# Reading a minibinder's interface with a DUF4406 protein

The target, a DUF4406 domain-containing protein from Bacillota: MKPYHNMLRIYISHPFSGDEKENRRRANNIAWALTMKYPDTLFINPLDAMRYAEYAALSYEQILEQCKCLLCACDAVYMAGAYQYSRGCTEERKTAITERIPVLTNGDELKHFIESHH

The starting minibinder, 66 residues long: SLFEFFRSLSAEEARELARELISRAPPSRQRNLEEVAEIILEQFDPEGAAKFLQWLYQDLERMARQ

Predicted complex (target, then binder):
């Protein structure tokens, strides 16, 4: 058996546009909390994990496309923060639905998803 | 230690202390901190709660000194 085959990978979809520094901090706080609660699940915060794309001067649309690619490699998407008012989060949710990747919008859905996929 | 104090709290005591500490944070951060607290404290775990409360307490002290 290859190691880590059963480790869940959950993409965190969190608003970025607007106050980008504060949004990154907010998303990191959530990622930290989720990791503490579910230490056997890999939570991916693209706002921090893919920060190098910003240094490479990629456009918003280029970064969003890479985020969608990363999302598609995950087992589920967790919608965090004020995601309902974010264009990027809306695009990520739409991509997840199209690619049949579960969308989790609250703690109960997240808990049930993790428990059912041990 | 402060950590052991936080770890000794009941679920209700931890939630009450979290609420009090969050109320001291800048308004712009309170909603995010409430979301974090909901994640950690919903299914009470003394170790996780203590880590969160210690982090929150230290974060508030850091902000107060700036």
């Amino acid at each position: 058996m290859k190691p880590y085959h059963n480790m869940l990978r959950i993409y965190i979809s969190h608003p970025f546009s607007g106050d980008e520094k504060e949004n990154r901090r907010r998303a990191n706080n959530i990622a930290w909390a989720l990791t503490m609660k579910y230490p056997d699940t890999l939570f991916i915060n693209p706002l921090d994990a893919m920060r190098y794309a910003e240094y490479a001067a990629l456009s918003y649309e280029q970064i969003l496309e890479q985020c969608k690619c990363l999302l598609c490699a995950c087992d589920a998407v967790y919608m965090a923060g004020a995601y309902q008012y974010s264009r990027g989060c809306t695009e990520e949710r739409k991509t997840a639905i199209t690619e049949r990747i579960p969308v989790l919008t609250n703690g109960d859905e997240l808990k049930h998803f993790i428990e059912s996929h041990h | 230690s402060l950590f052991e104090f936080f770890r000794s709290l009941s679920a209700e005591e931890a939630r009450e202390l979290a609420r009090e500490l969050i109320s001291r944070a800048p308004p712009s951060r309170q909603r995010n901190l409430e979301e974090v607290a909901e994640i950690i404290l919903e299914q009470f775990d003394p170790e996780g709660a203590a880590k969160f409360l210690q982090w929150l307490y230290q974060d508030l002290e850091r902000m107060a000194r700036q």

The site centres on a helical stretch of the target from R25 to K37, flanked by its A80–G81 loop and a helix bearing G107, D108 and K111. The binder meets it mainly through helices 3 and 4. All structures and outcomes here are computed, not measured.

Each design applies its edits to the incumbent, the best binder so far. Residues below are the binder's unless marked as the target's.

## Helices 3 and 4 and the loop between them

Problem: E35 packs against target I30 and hydrogen-bonds to the backbone of target G81, while W55 rests on target N29 and W32. Summarise the predicted consequence of E35M with W55R.

Solution: Predicted binding is reduced, and the incumbent stays. The design has no reliable placement on the target. Losing either the hydrogen bond or the aromatic packing could be responsible.

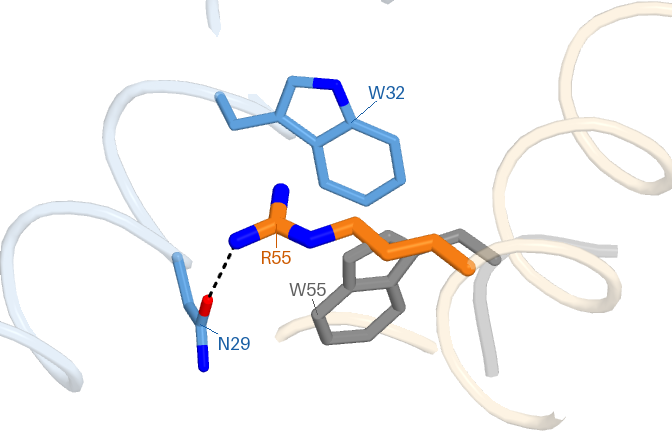
W55R beside target N29 and W32, with the old side chain gray, the new one orange and target residues blue. Throughout, dashed lines are the polar contacts of just the one model drawn; the text goes by what most predictions agree on, which may be fewer bonds.

Problem: N32 lies against target R26, hydrogen-bonding to its backbone and to target N29. I40 contacts target W32, A33 and M36. Does N32Q with I40E improve affinity?

Solution: No, predicted affinity is poorer, and the binding mode is uncertain. Glutamine may overreach the polar contacts, or glutamate may put charge on a hydrophobic patch.

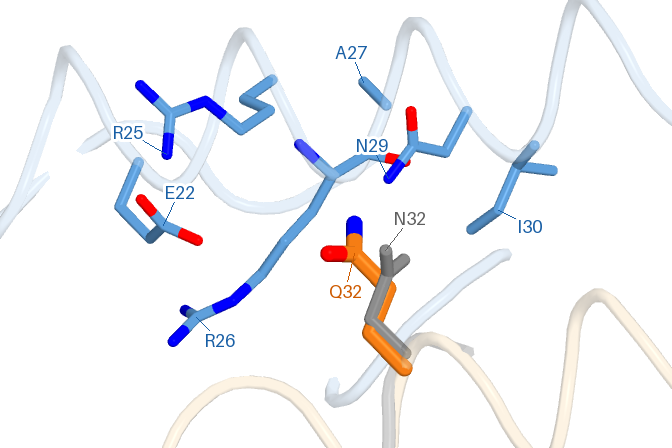
N32Q, laid onto the incumbent's pose, near target R26, N29 and I30.

Problem: R29 forms a salt bridge with target E22 but also presses against the positive target R25. Would R29A make a stronger or weaker binder?

Solution: Neither; predicted binding is comparable, and the edit is not kept. A29 makes no lasting contact, while D59 pairs with target R25 and R62 moves alongside that residue. Losing an attraction and a repulsion together may roughly balance.

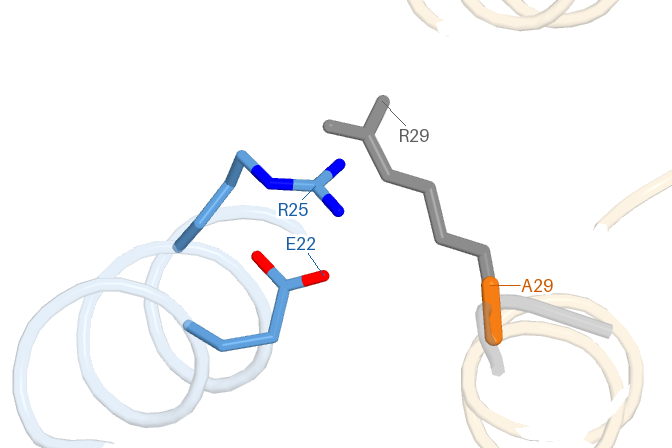
R29A beside target E22 and R25.

Problem: Q43, in the loop, leans on target K111, and G48, in helix 4, only grazes target M36. Is the design with Q43D and G48E a better binder than the incumbent?

Solution: Yes, it is predicted to be far better, and it becomes the incumbent. D43 forms a salt bridge with target K111 and E48 with target K37, which also gains backbone hydrogen bonds with D43 and I40. Matching the lysines with acids probably helps, though this design cannot divide the credit.

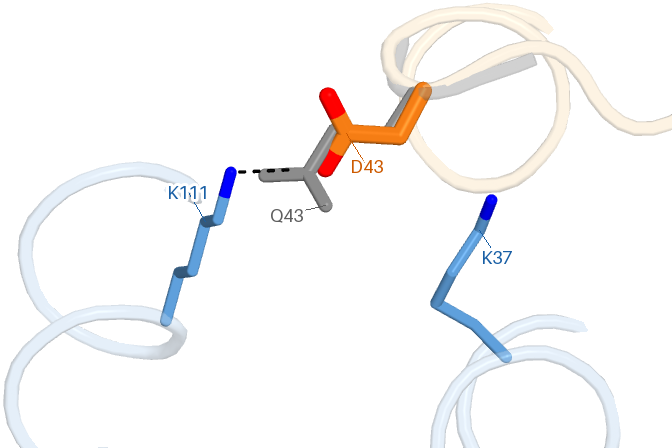
Q43D with target K37 and K111.

Problem: K51 rests against target M36. Comment on whether K51R favours or disfavours binding.

Solution: It is predicted to do neither, so K51 stays. R51 touches the same methionine, presumably because both side chains offer a similar aliphatic stem.

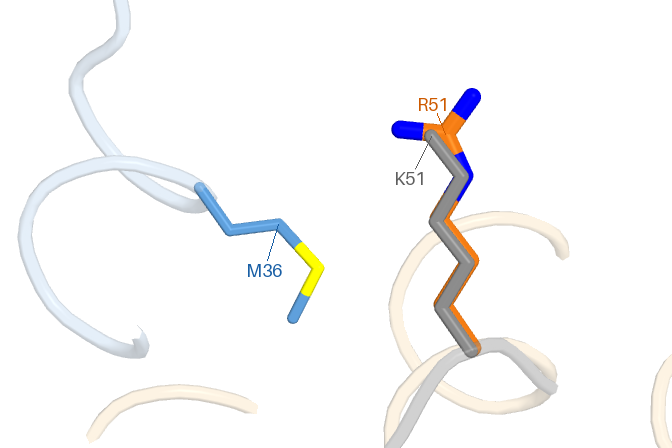
K51R beside target M36.

## The middle of helix 3 and its surroundings

Problem: E35 touches target I30 and bonds to the backbone of target G81. Summarise the predicted consequence of E35Y.

Solution: Predicted binding is greatly reduced, with no dependable bound arrangement. A bulky ring probably cannot replace the carboxylate at the target's loop.

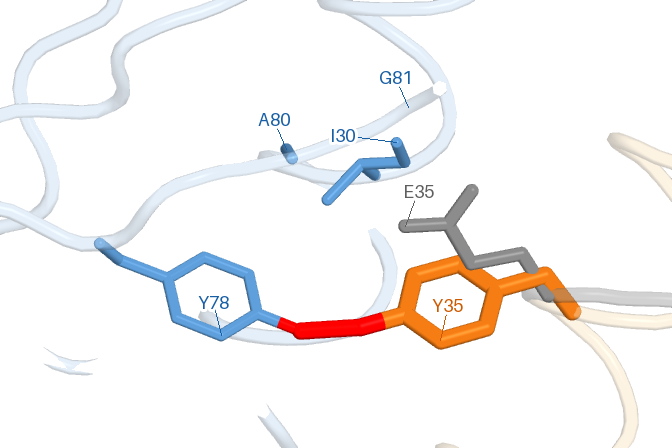
E35Y among target I30, Y78, A80 and G81.

Problem: E35 contacts target I30 and G81, and I39 sits on target A33 and L34. Does E35Y with I39T give better affinity than the incumbent has?

Solution: No, predicted affinity is far poorer, and the design cannot be placed reliably. E35Y alone already carries a large cost, so the effect of the smaller, polar threonine remains unknown.

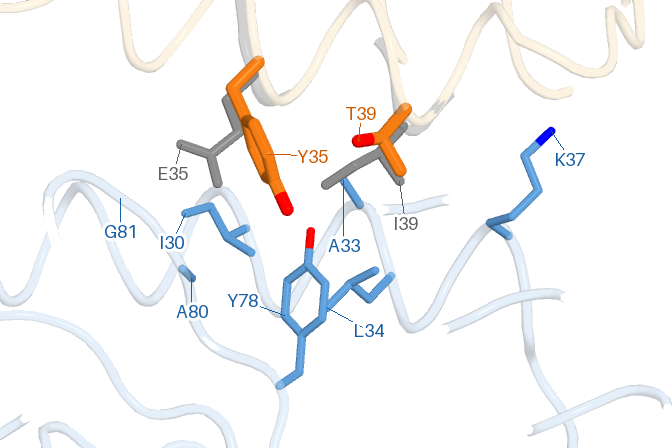
E35Y and I39T, laid onto the incumbent's pose, near target I30, A33, L34 and G81.

Problem: R29 pairs with target E22 and abuts target R25, while E48 pairs with target K37. Would R29E with E48G make a stronger or weaker binder?

Solution: Neither; modelled binding is comparable, and the incumbent stays. E29 forms salt bridges with target R25 and R26 but sits near the negative target E22. G48 gives up the bridge to target K37, E42 takes it over, and the backbone hydrogen bonds shift. Gains and losses may cancel.

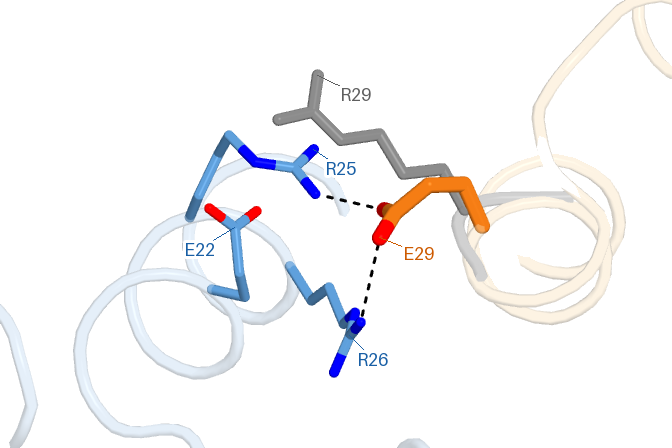
R29E with target E22, R25 and R26.

Problem: W55 covers target N29 and W32. Is the W55F design a better binder than the incumbent?

Solution: No, they are predicted to be on par, and W55 stays. F55 retains only the contact with target W32, suggesting that a smaller aromatic ring suffices.

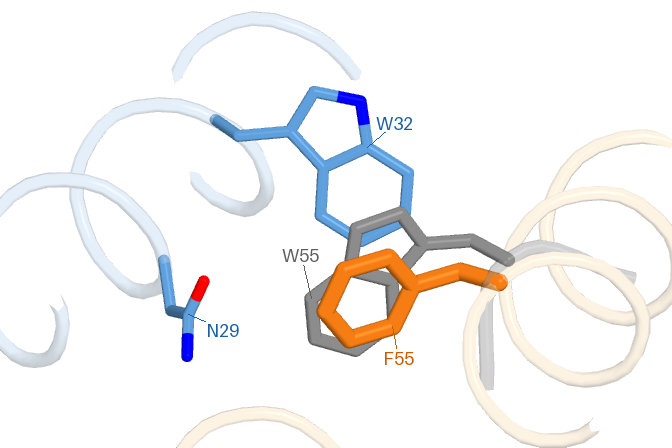
W55F beside target N29 and W32.

Problem: E35 reaches across target I30 to the backbone of target G81. Comment on whether E35V favours or disfavours binding.

Solution: It strongly disfavours predicted binding. V35 holds no steady contact, and target K37 trades its links to I40 and E48 for a salt bridge with D43. Valine seems too short, and its side chain cannot hydrogen-bond.

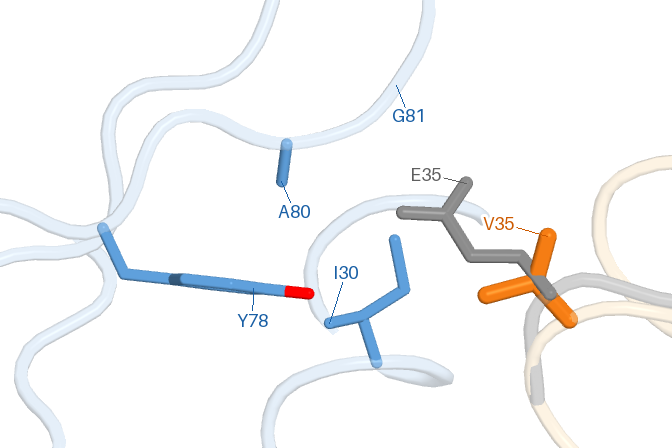
E35V among target I30, Y78, A80 and G81.

Problem: V36 packs against target N29. Summarise the predicted consequence of V36A.

Solution: Computed binding is greatly reduced, and no trustworthy pose emerges. Removing two methyl groups probably leaves a gap where the binder and target helices meet.

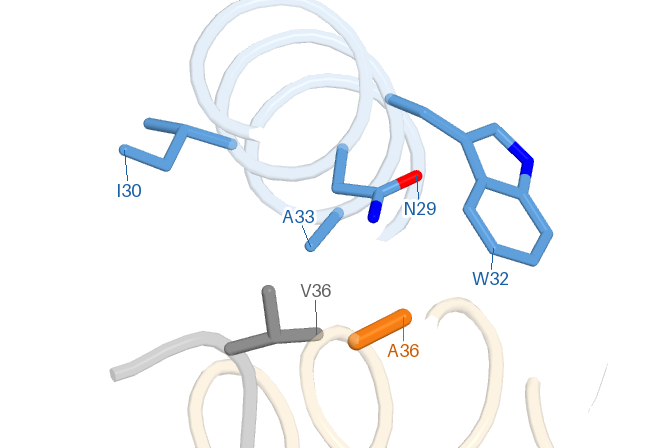
V36A facing target N29, I30, W32 and A33.

## The ends of helix 3, neighbouring helices and the target's loop

Problem: E42 lies near target D108, which shares its negative charge. Does E42L improve affinity?

Solution: Yes, predicted affinity is better, and E42L joins Q43D and G48E in the incumbent. L42 packs against target G107 and K111 and makes a backbone hydrogen bond with target K37, while D43 gains packing on target K111. Leucine likely replaces repulsion with nonpolar contact.

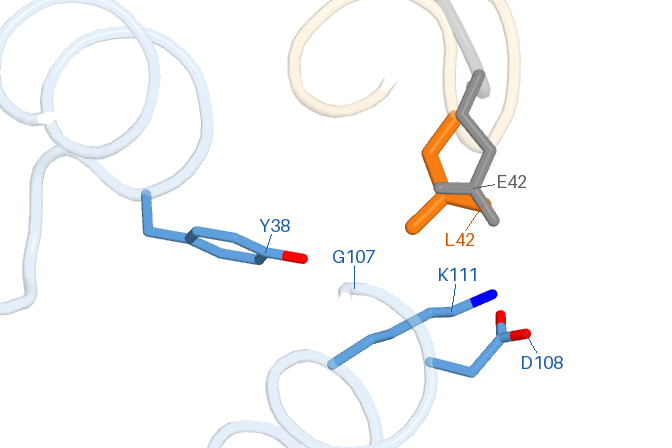
E42L with target Y38, G107, D108 and K111.

Problem: E16, in helix 2, has no consistent contact with the target. Would E16R make a stronger or weaker binder?

Solution: Neither; expected binding is comparable, and E16 stays. R16 also makes no lasting contact, which probably explains why reversing the charge matters little.

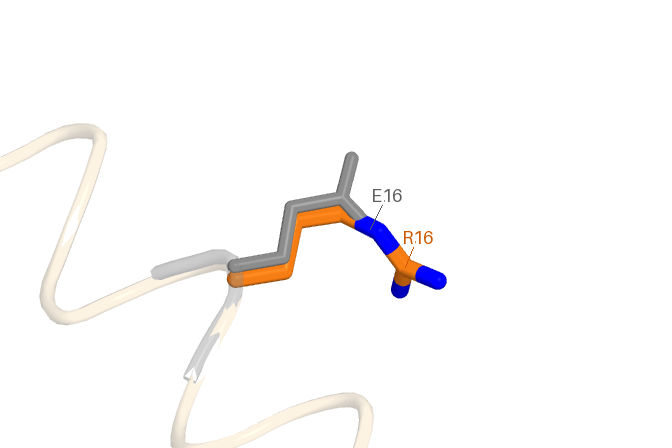
E16R, with no target residue close enough to draw.

Problem: E48 forms a salt bridge with target K37. Is the design with E48G alone a better binder than the incumbent?

Solution: No, it is predicted to be poorer. G48 merely brushes target M36, which suggests that the lost bridge contributes. In the earlier pairing with R29E, new bridges from E29 or E42 may have offset this loss.

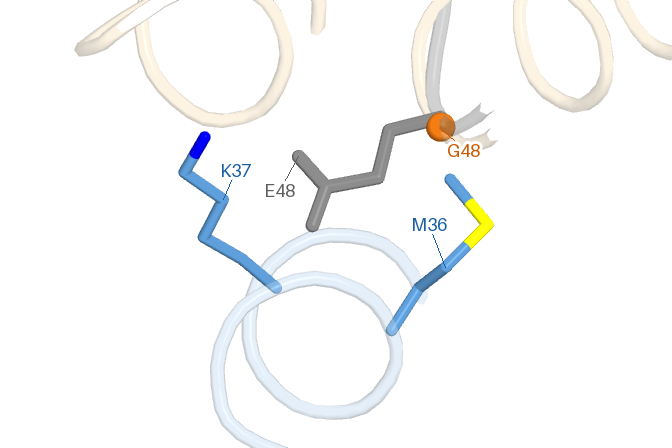
E48G beside target M36 and K37.

Problem: E35 still lies on target I30 and hydrogen-bonds to target G81. Comment on whether E35R favours or disfavours binding.

Solution: It strongly disfavours modelled binding. R35 only skims target I30, and D43 loses some contact with target K37 and K111. Arginine's side chain donates hydrogen bonds, whereas the target's loop probably needs an acceptor.

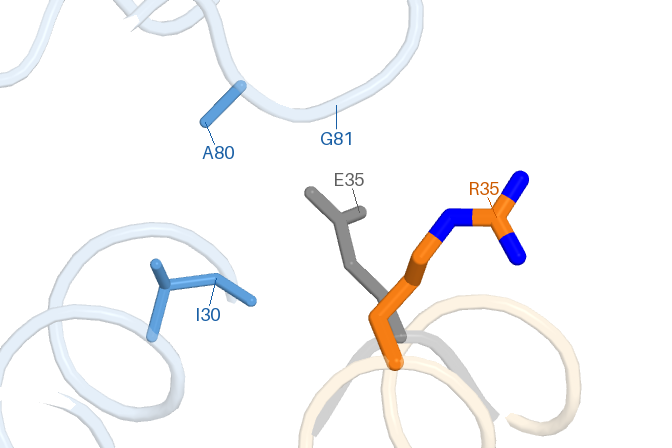
E35R near target I30, A80 and G81.

Problem: E35L places a nonpolar side chain of similar size where E35 meets target I30 and G81. Summarise the predicted consequence.

Solution: Predicted binding is greatly reduced. L35 makes only a glancing contact with target G81. Together with the other edits here, this suggests that bulk cannot substitute for glutamate's reach and hydrogen bond.

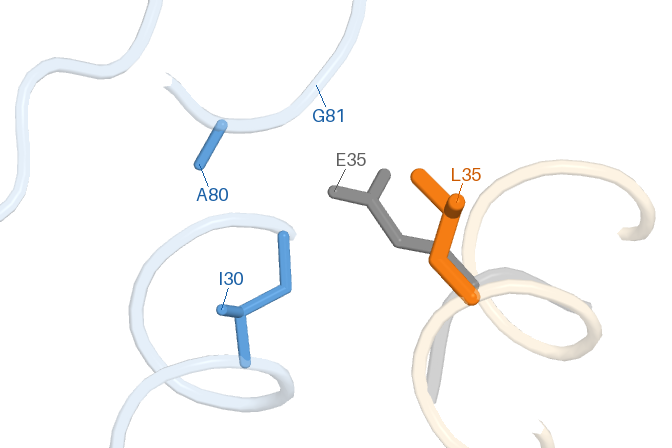
E35L near target I30, A80 and G81.

Problem: L42 nestles against target G107 and K111, with a backbone hydrogen bond to target K37. Does L42W improve affinity?

Solution: No, predicted affinity is poorer. W42 exchanges those contacts for packing on target D108, and D43 stops packing against target K111. The ring is probably too large for leucine's niche.

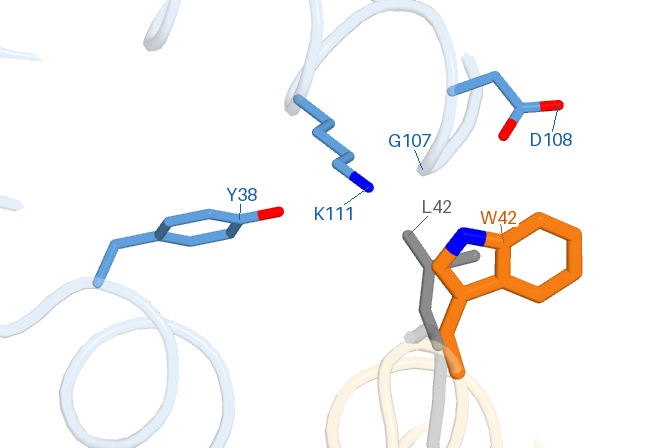
L42W with target Y38, G107, D108 and K111.

Problem: R29 bridges to target E22 while lying against the like-charged target R25. Would R29Y make a stronger or weaker binder?

Solution: It is predicted to be stronger, and it becomes the incumbent. Y29 packs against target R25 and hydrogen-bonds to target R25 and N29. Alanine also removes the repulsion without a net gain, so tyrosine's advantage likely comes from keeping the packing and adding polar contacts.

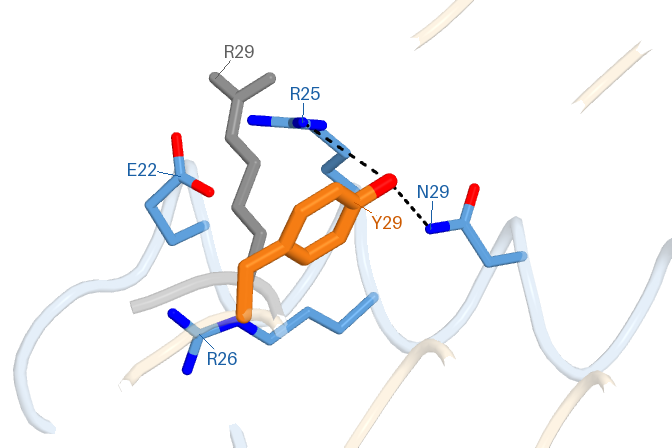
R29Y with target E22, R25, R26 and N29.

## The whole interface

The best design carries R29Y, E42L, Q43D and G48E. It is predicted to bind far better than the starting binder, and its interface is modelled with confidence.

Its sequence: SLFEFFRSLSAEEARELARELISRAPPSYQRNLEEVAEIILLDFDPEEAAKFLQWLYQDLERMARQ

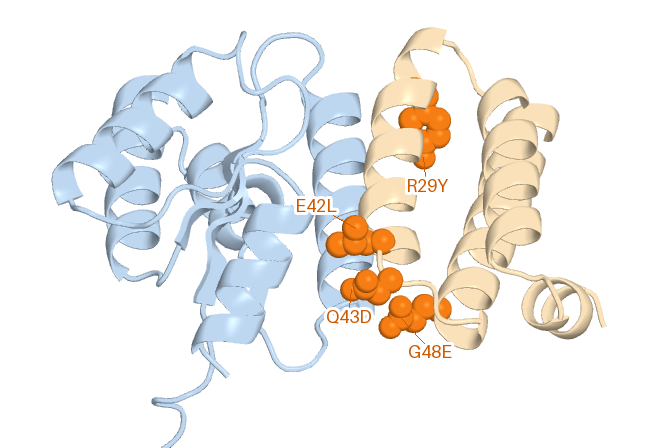
The final complex, with the target pale blue, the binder pale orange and side chains that differ from the start as orange spheres.

The predictions favour keeping the centre of helix 3 intact: glutamate at 35 to reach the backbone of target G81, and valine at 36 to fit against the target's helix. N32, I39 and I40 supply neighbouring contacts, though none is tested alone. An aromatic residue at 55 suits target W32, and either lysine or arginine serves at 51.

Around that centre, they favour tyrosine at 29 against target R25, a medium-sized nonpolar residue at 42, and acids at 43 and 48 facing target K111 and K37. Of those acids, only E48 is supported by a single edit. The changes to avoid are replacing E35, shrinking V36, crowding position 42 with tryptophan and leaving target K37 without an acidic partner.